Designing a nanobody against a Myxococcota heavy metal transport/detoxification protein

The site on this heavy metal transport/detoxification protein from Myxococcota posed a mixed chemical problem. Its two helices presented long, positively charged arginines beside small residues with little side chain to grip, and the adjoining loops exposed polar backbone. A binder had to cover this surface while compensating for the water it displaced.

Target sequence: MCTTNERREITLDVQGMTCAICAQRVSGALRAVDGVLEVQVQVREGRATVSHSGASTDALIHALERVGYTAAQAA

Starting nanobody sequence: QVQLAESGGGLVQPGGSLRLSCSASGGISSDAFVGWYRQAPGKQRELVASIATGGRTFTNYADSVKGRFTISRDNVEKRVYLEMNNLKPEDTAVYYCNAFWRRDDYWGQGTQVTVSS

Folding the sequences together gives this model.
Amino acid sequence: MCTTNERREITLDVQGMTCAICAQRVSGALRAVDGVLEVQVQVREGRATVSHSGASTDALIHALERVGYTAAQAA
Amino acid sequence: QVQLAESGGGLVQPGGSLRLSCSASGGISSDAFVGWYRQAPGKQRELVASIATGGRTFTNYADSVKGRFTISRDNVEKRVYLEMNNLKPEDTAVYYCNAFWRRDDYWGQGTQVTVSS
């Protein structure tokens, strides 16, 4: 068995999430980025936590921006 | 003004199949988050299936339709489809296509699906 990718985690601040539909949209957009393994969305905190192997932070942010959510890496 | 159009609804017997189509003037952008929703009389509108396309395609399904429904996107025709197989009476509802793109929601007028013997 060969494990070729290292799992990493990134948290994004996402503006404009106000309801459960927003969570589905944010999760779906992020999961459509190559390398994304898991997504958890915290609507009230305006955050998304992404587990990934090889996904770039810029690709995640751009994926959200294309649908209409402004995002930045959380500190 | 962009408006979505659904087609392909109708009356079918239990176990039957239908294919819904969603389109817009100028096509549905590959950047859009597209979902099919349904609403039965007296019930709240619920997500049936969604598709997002970025570096890859991600699809999501309600538990009640997994294995029976397939959402897909045609990038040439710029349409989104919902293939519904093994239909059951509880699938009876008005089905709506929704696209979220550039901070705007776009909805169609809905298409009726009725599953009855």
């Amino acid at each position: 068995m060969c494990t070729t990718n290292e799992r990493r985690e990134i948290t994004l601040d996402v503006q404009g999430m106000t309801c459960a539909i927003c969570a589905q949209r944010v999760s779906g957009a992020l999961r459509a980025v190559d390398g994304v393994l898991e997504v958890q969305v915290q609507v009230r905190e305006g955050r998304a936590t992404v587990s990934h192997s090889g996904a770039s932070t810029d690709a995640l942010i751009h994926a959200l921006e294309r649908v209409g959510y402004t995002a930045a890496q959380a500190a | 003004q962009v408006q979505l159009a659904e087609s392909g609804g109708g009356l079918v017997q239990p176990g039957g199949s239908l294919r819904l189509s969603c389109s817009a003037s100028g096509g549905i952008s590959s950047d859009a988050f597209v979902g099919w929703y349904r609403q039965a009389p007296g019930k709240q509108r619920e997500l049936v299936a969604s598709i997002a396309t970025g570096g890859r395609t991600f699809t999501n399904y309600a538990d009640s339709v997994k294995g029976r429904f397939t959402i897909s996107r045609d990038n040439v025709e710029k349409r989104v489809y919902l293939e519904m197989n093994n239909l059951k009476p509880e699938d009876t509802a008005v089905y709506y296509c929704n696209a979220f793109w550039r901070r705007d929601d776009y909805w169609g007028q809905g298409t009726q699906v009725t599953v009855s013997s």

All structures and binding effects described here, however plausible, were predicted and not measured. Residues are numbered sequentially along each chain, without an antibody numbering scheme.

At the start, the nanobody's CDR2 loop lay against the target from Gly28 to Val36. CDR1 reached target Gln24, Arg25 and Arg66, while CDR3 met Arg25 and the stretch from Val67 to Thr70. Each variant was made from the current lead, initially this design, and compared with it.

1. All told, the T53D+R56K variant was predicted to bind more weakly than the current lead. Binder Arg56 had hydrogen-bonded to the backbone of target Arg31, Ala32, Val33 and Val36, whereas Thr53 had only grazed Ala32. The variant could not be placed with confidence. Lysine kept the charge but lacked arginine's broad array of hydrogen-bond donors, a plausible cost, though the new aspartate may have contributed.

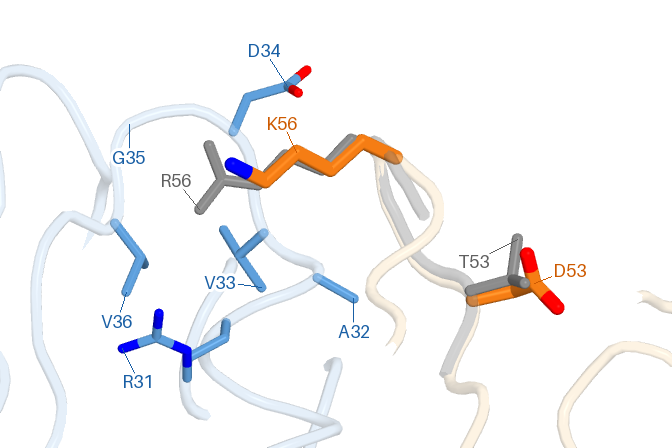
The R56K and T53D mutations beside target Arg31 through Val36, with old side chains in gray, new ones in orange and target residues in blue. In every panel, a dashed line is a polar contact in that particular model; only those that persist from model to model count as bonds in the text.

2. For D31F+A52L, predicted affinity was sharply down. Binder Asp31 had formed a salt bridge with target Arg66, and Ala52 had rested against target Gly28. No reliable arrangement emerged for the variant. A methyl group facing a helical glycine implied a close approach, so leucine may have been too large, although the salt-bridging aspartate was removed at the same time.

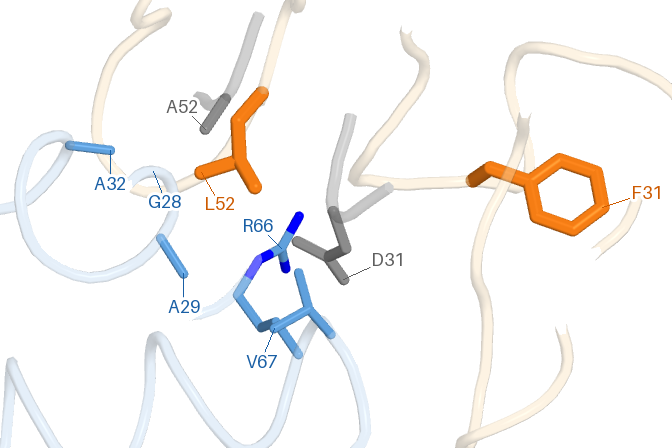
A52L and D31F with target Gly28, Ala29, Ala32, Arg66 and Val67.

3. By the model's reckoning, A52F+D105Y was a far weaker binder than the current lead. It put a ring in place of the small binder residue facing target Gly28 and removed the CDR3 carboxylate that had paired with target Arg25. The binding geometry became uncertain, and crowding and lost charge pairing were both reasonable explanations.

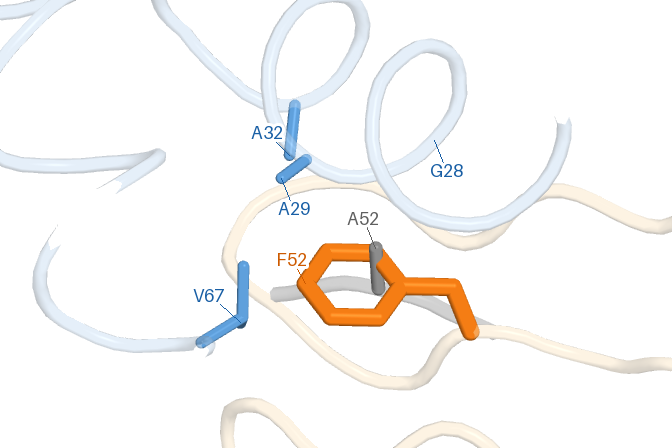
A52F with target Gly28, Ala29, Ala32 and Val67.

4. When R56Q+D105Y was assessed against the current lead, its predicted binding was judged far worse. The nanobody gave up both the arginine that had engaged the target backbone around Ala32 and the aspartate that had bridged to target Arg25. No dependable complex resulted, perhaps because two separate polar attachments were weakened at once.

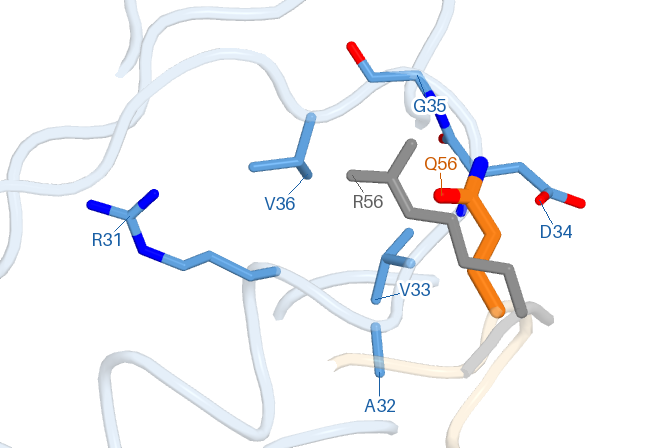
R56Q, with the variant laid onto the earlier design's pose, beside target Arg31 through Val36.

5. Following F58A+R103L, the target was expected to be bound less well. Binder Ala58 still touched target Arg31 and Ala32 but no longer reached Gly28. Leu103 kept the backbone hydrogen bond to target Val67 and the contact with Gly68, while losing the hydrogen bond to Thr70. Either loss could have mattered, and a new contact between framework Tyr37 and target Ile21 apparently did not compensate.

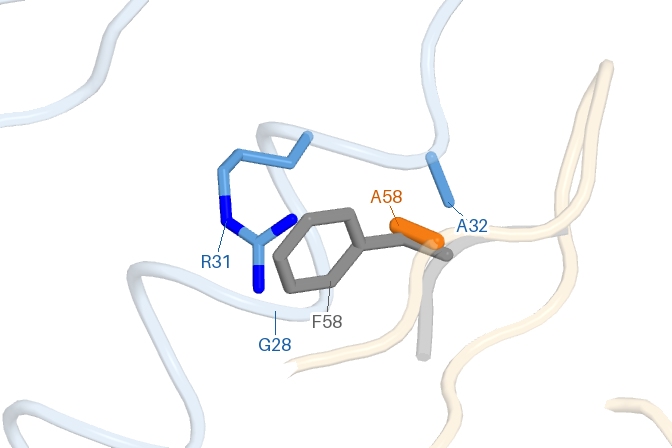
F58A with target Gly28, Arg31 and Ala32.

6. Overall, F58G+F100Y was predicted to bind much more weakly. Binder Phe58 had covered target Gly28, Arg31 and Ala32, and Phe100 had lain against target Arg25, Val67 and Tyr69. The variant had no trustworthy placement. Glycine removed a whole ring and may have loosened CDR2, but its effect could not be separated from that of the added hydroxyl in CDR3.

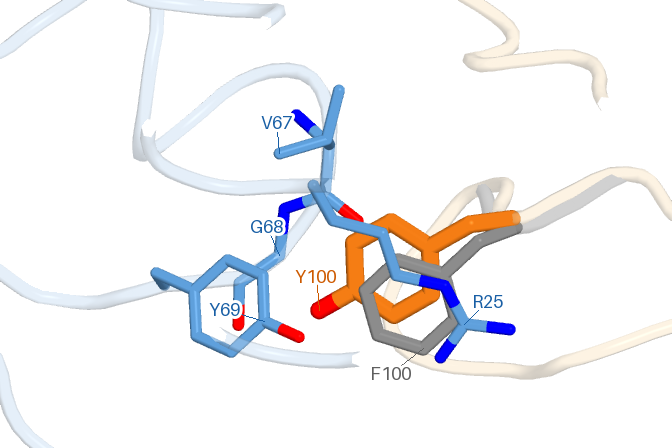
F100Y, with the variant laid onto the earlier design's pose, near target Arg25, Val67, Gly68 and Tyr69.

7. With D31Q+T53I, computed affinity was essentially flat. Binder Gln31 stayed against target Arg66 without the salt bridge, Ile53 only brushed target Ala32 and Arg66, and Phe33 picked up a contact with target Gly28. The charge pair at binder position 31 therefore looked dispensable, which shifted suspicion in variant 2 toward the added bulk. Neither mutation was kept.

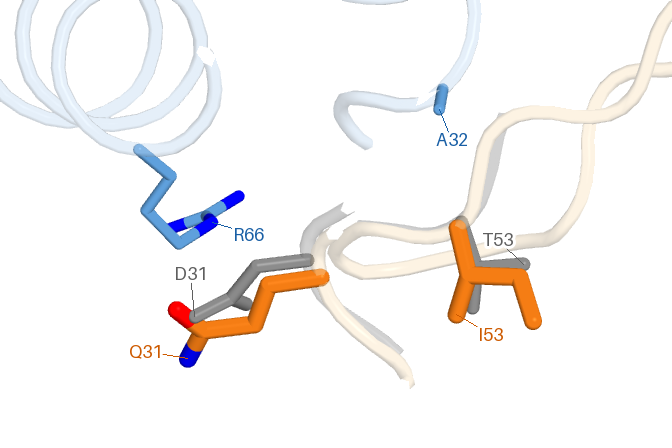
D31Q and T53I with target Ala32 and Arg66.

8. The model rated S30D+F58Y about as good a binder as the current lead. Binder position 30 made no lasting contact before or after. Tyr58 covered target Gly28, Arg31 and Ala32 as phenylalanine had, suggesting that either ring suited this patch. Binder Arg56 lost its hydrogen bond to the target Val33 backbone at no evident net cost. The current lead stayed unchanged.

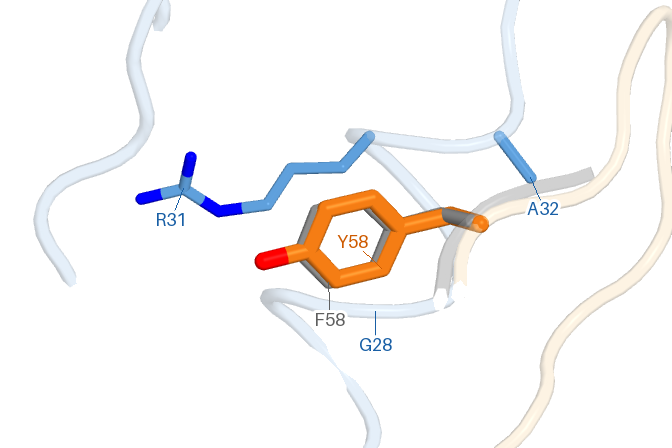
F58Y with target Gly28, Arg31 and Ala32.

9. Set against the current lead, N98S+F100S was judged roughly equivalent in predicted binding. Binder Ser98 preserved the hydrogen bond to target Arg25, and Ser100 added another while giving up the ring's contacts with Val67 and Tyr69. Binder Arg102 and Arg103 lost their backbone bonds to target Val67, with Arg102 bonding to Arg66 instead, and Phe33 and Tyr37 gained contacts with target Gly28 and Ile21, respectively. Gains and losses seemed to cancel, and the variant was set aside.

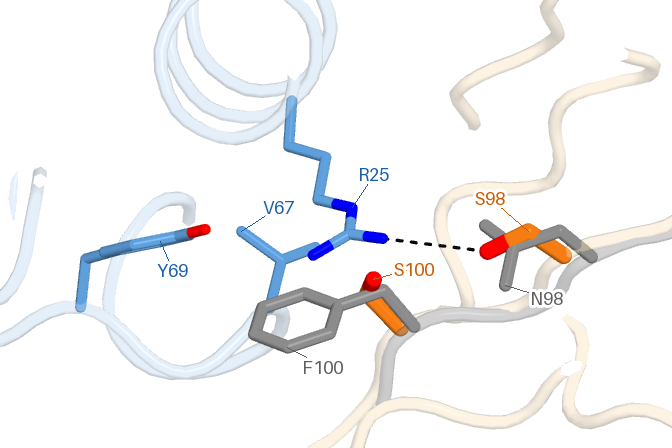
F100S and N98S with target Arg25, Val67 and Tyr69.

10. After T53E+G55E, the target was expected to be bound about as well as before. Binder Glu53 remained peripheral. Glu55 retained the backbone bond to target Ala32, added contacts with Val33 and Asp34, and hydrogen-bonded to the Asp34 backbone. It also brought its negative charge close to that aspartate's, which may have offset the gains. These mutations were not carried forward.

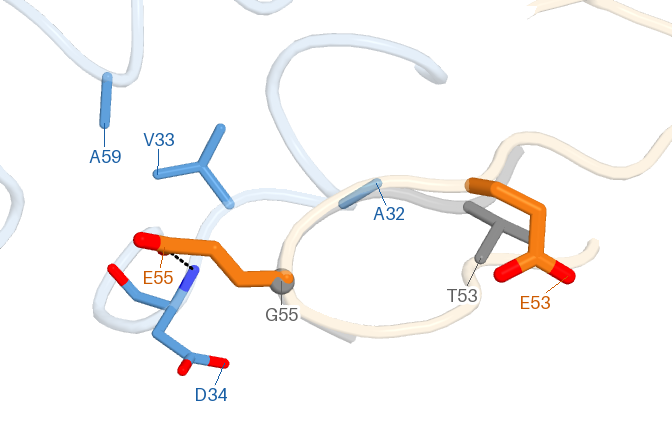
G55E and T53E with target Ala32, Val33, Asp34 and Ala59.

11. Taken together, G55K+D105N was predicted to weaken binding greatly. Binder Gly55 had bonded through its backbone to target Ala32, and Asp105 had paired with target Arg25. Lysine might have seemed a natural partner for nearby target Asp34, but no convincing complex emerged. Since position 55 had just accepted a long side chain, neutralizing Asp105 was a likely cause, though the lysine was not cleared.

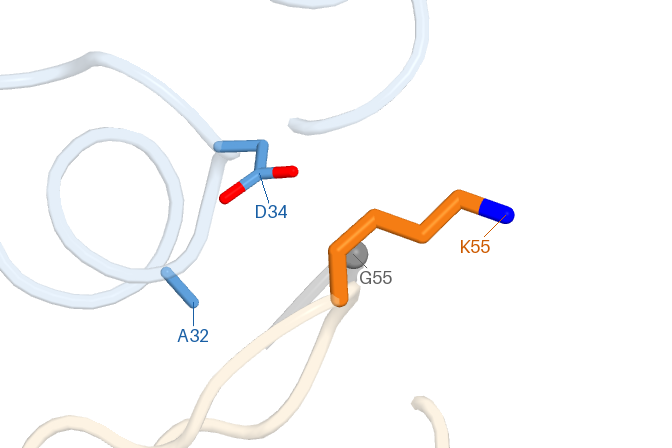
G55K with target Ala32 and Asp34.

12. For N98D+F100R, predicted affinity was up, and this variant became the current lead. Binder Asp98 turned a hydrogen bond with target Arg25 into a salt bridge. Arg100 lay against target Arg25 and Val67 and hydrogen-bonded to the Val67 backbone, with the new carboxylate perhaps easing repulsion between the two arginines. The backbone of binder Arg102 switched from target Val67 to Arg66 and Gly68. The improvement came despite the loss of Asp31's salt bridge to target Arg66 and Arg56's bond to target Val33.

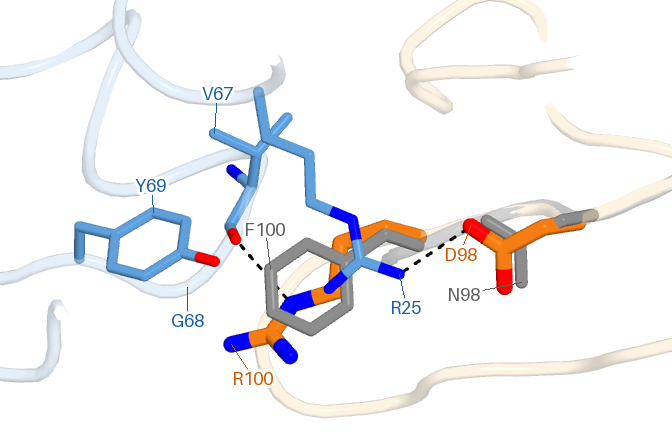
F100R and N98D with target Arg25, Val67, Gly68 and Tyr69.

13. In the model's estimation, D98A+R100Y was a far weaker binder than the current lead. Binder Ala98 made no persistent contact, and Tyr100 lay against target Arg25, Val67 and Gly68 without arginine's hydrogen bond. Elsewhere, binder Arg103 gained a contact with target Gly68, but Asp31 lost its packing against target Arg66, Arg102 its backbone bond to that residue, and Phe58 its contact with target Gly28. Aromatic packing apparently could not replace the polar interactions removed.

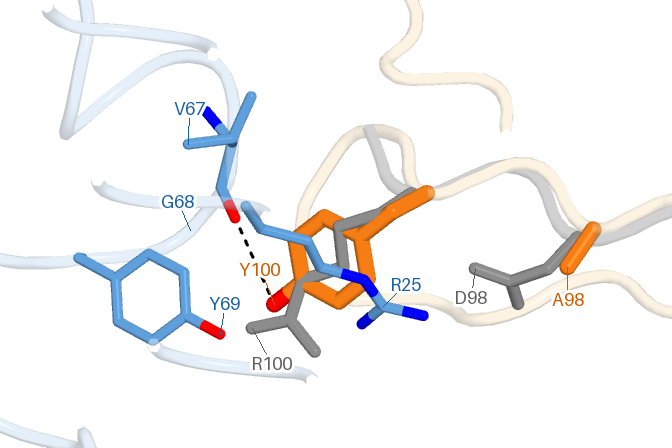
R100Y and D98A with target Arg25, Val67, Gly68 and Tyr69.

14. G54L+R56M was compared with the current lead, and its computed binding came out far worse. Binder Gly54 had only skimmed target Ala32 and Arg66, while Arg56 had bonded to the backbone of target Arg31, Ala32 and Val36. The variant's position on the target was unresolved. Methionine offered length without side-chain hydrogen-bond donors, and replacing the glycine may also have strained the CDR2 turn.

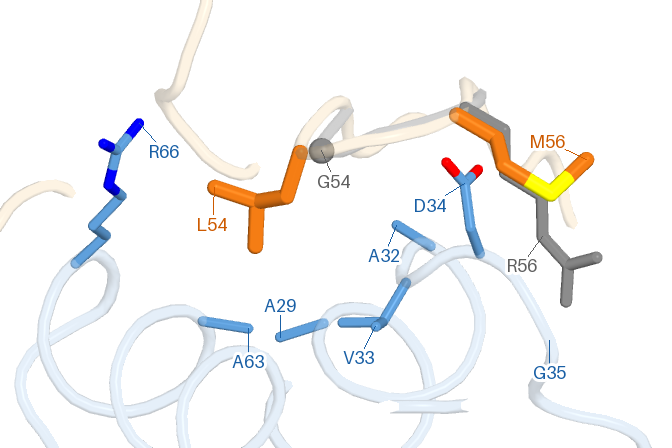
R56M and G54L with target residues including Ala32, Val33, Asp34 and Arg66.

15. Following D31W+W101Q, the target was expected to be bound more tightly, and both mutations joined the current lead. Binder Asp31 had leaned on target Arg66, but Trp31 made no steady contact, and position 101 only grazed Arg66 before and after. These contacts did not explain the gain. It may have been indirect, since the binder's own Ala32 now met target Arg66 and Thr53 hydrogen-bonded to it through the binder backbone.

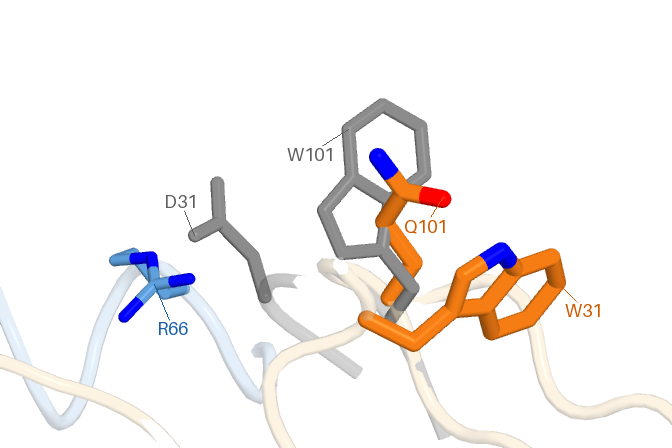
D31W and W101Q with target Arg66.

16. All told, D98E+R102Y was predicted to bind more strongly, and it became the current lead. Binder Glu98 maintained the salt bridge to target Arg25. Tyr102 kept the backbone bond to target Arg66 and lost the one to Gly68, but it also lay against Glu65 and Arg66 and hydrogen-bonded to His62. Binder Tyr37 gained a hydrogen bond to target Arg25 as Asp105 lost its salt bridge there, and Phe33 shifted from target Gln24 to Val67, against which Arg100 no longer packed. Either wider coverage of the helix or the rearrangement around Arg25 could have been responsible.

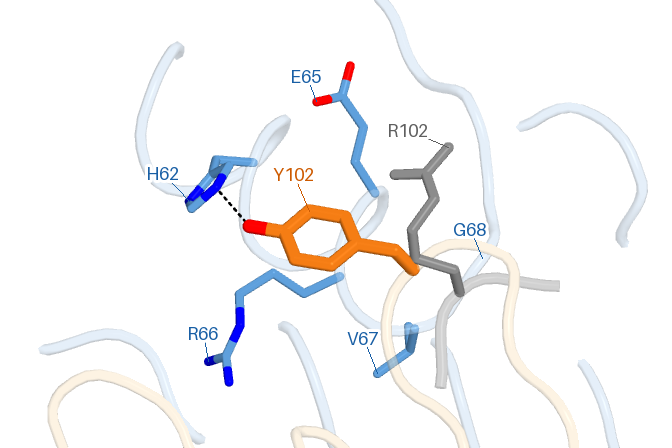
R102Y with target His62, Glu65, Arg66, Val67 and Gly68.

The best design overall was variant 16, carrying D31W+N98E+F100R+W101Q+R102Y relative to the start. It was predicted to bind far better than the starting nanobody, although confidence in its modelled interface was only moderate.

Final nanobody sequence: QVQLAESGGGLVQPGGSLRLSCSASGGISSWAFVGWYRQAPGKQRELVASIATGGRTFTNYADSVKGRFTISRDNVEKRVYLEMNNLKPEDTAVYYCEARQYRDDYWGQGTQVTVSS

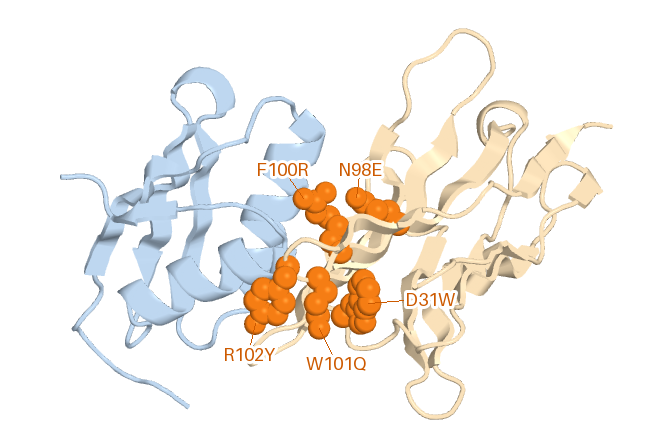
The whole final complex, with the target in pale blue, the binder in pale orange and side chains that differ from the start as orange spheres.

The predictions favored an acidic partner for target Arg25. Binder Asp105 first filled that role, and Glu98 filled it in the end, supported by Tyr37 and Phe33. Every variant that removed a carboxylate paired with Arg25 fared far worse, although each carried a second mutation. Along the target's other helix, the preferred CDR3 combined packing with hydrogen bonds: Arg100 to the target Val67 backbone, Gln101 to Arg66 in the final model, and Tyr102 to His62. A salt bridge to target Arg66 appeared unnecessary.

In CDR2, the predictions favored arginine at position 56 to engage the target backbone, a small residue at 52 opposite target Gly28, and phenylalanine or tyrosine at 58 over target Gly28, Arg31 and Ala32. Because mutations came in pairs, these preferences remained inferences. On that evidence, the changes to avoid were enlarging binder Ala52, replacing Arg56, stripping the ring from position 58, and taking a paired carboxylate away from target Arg25.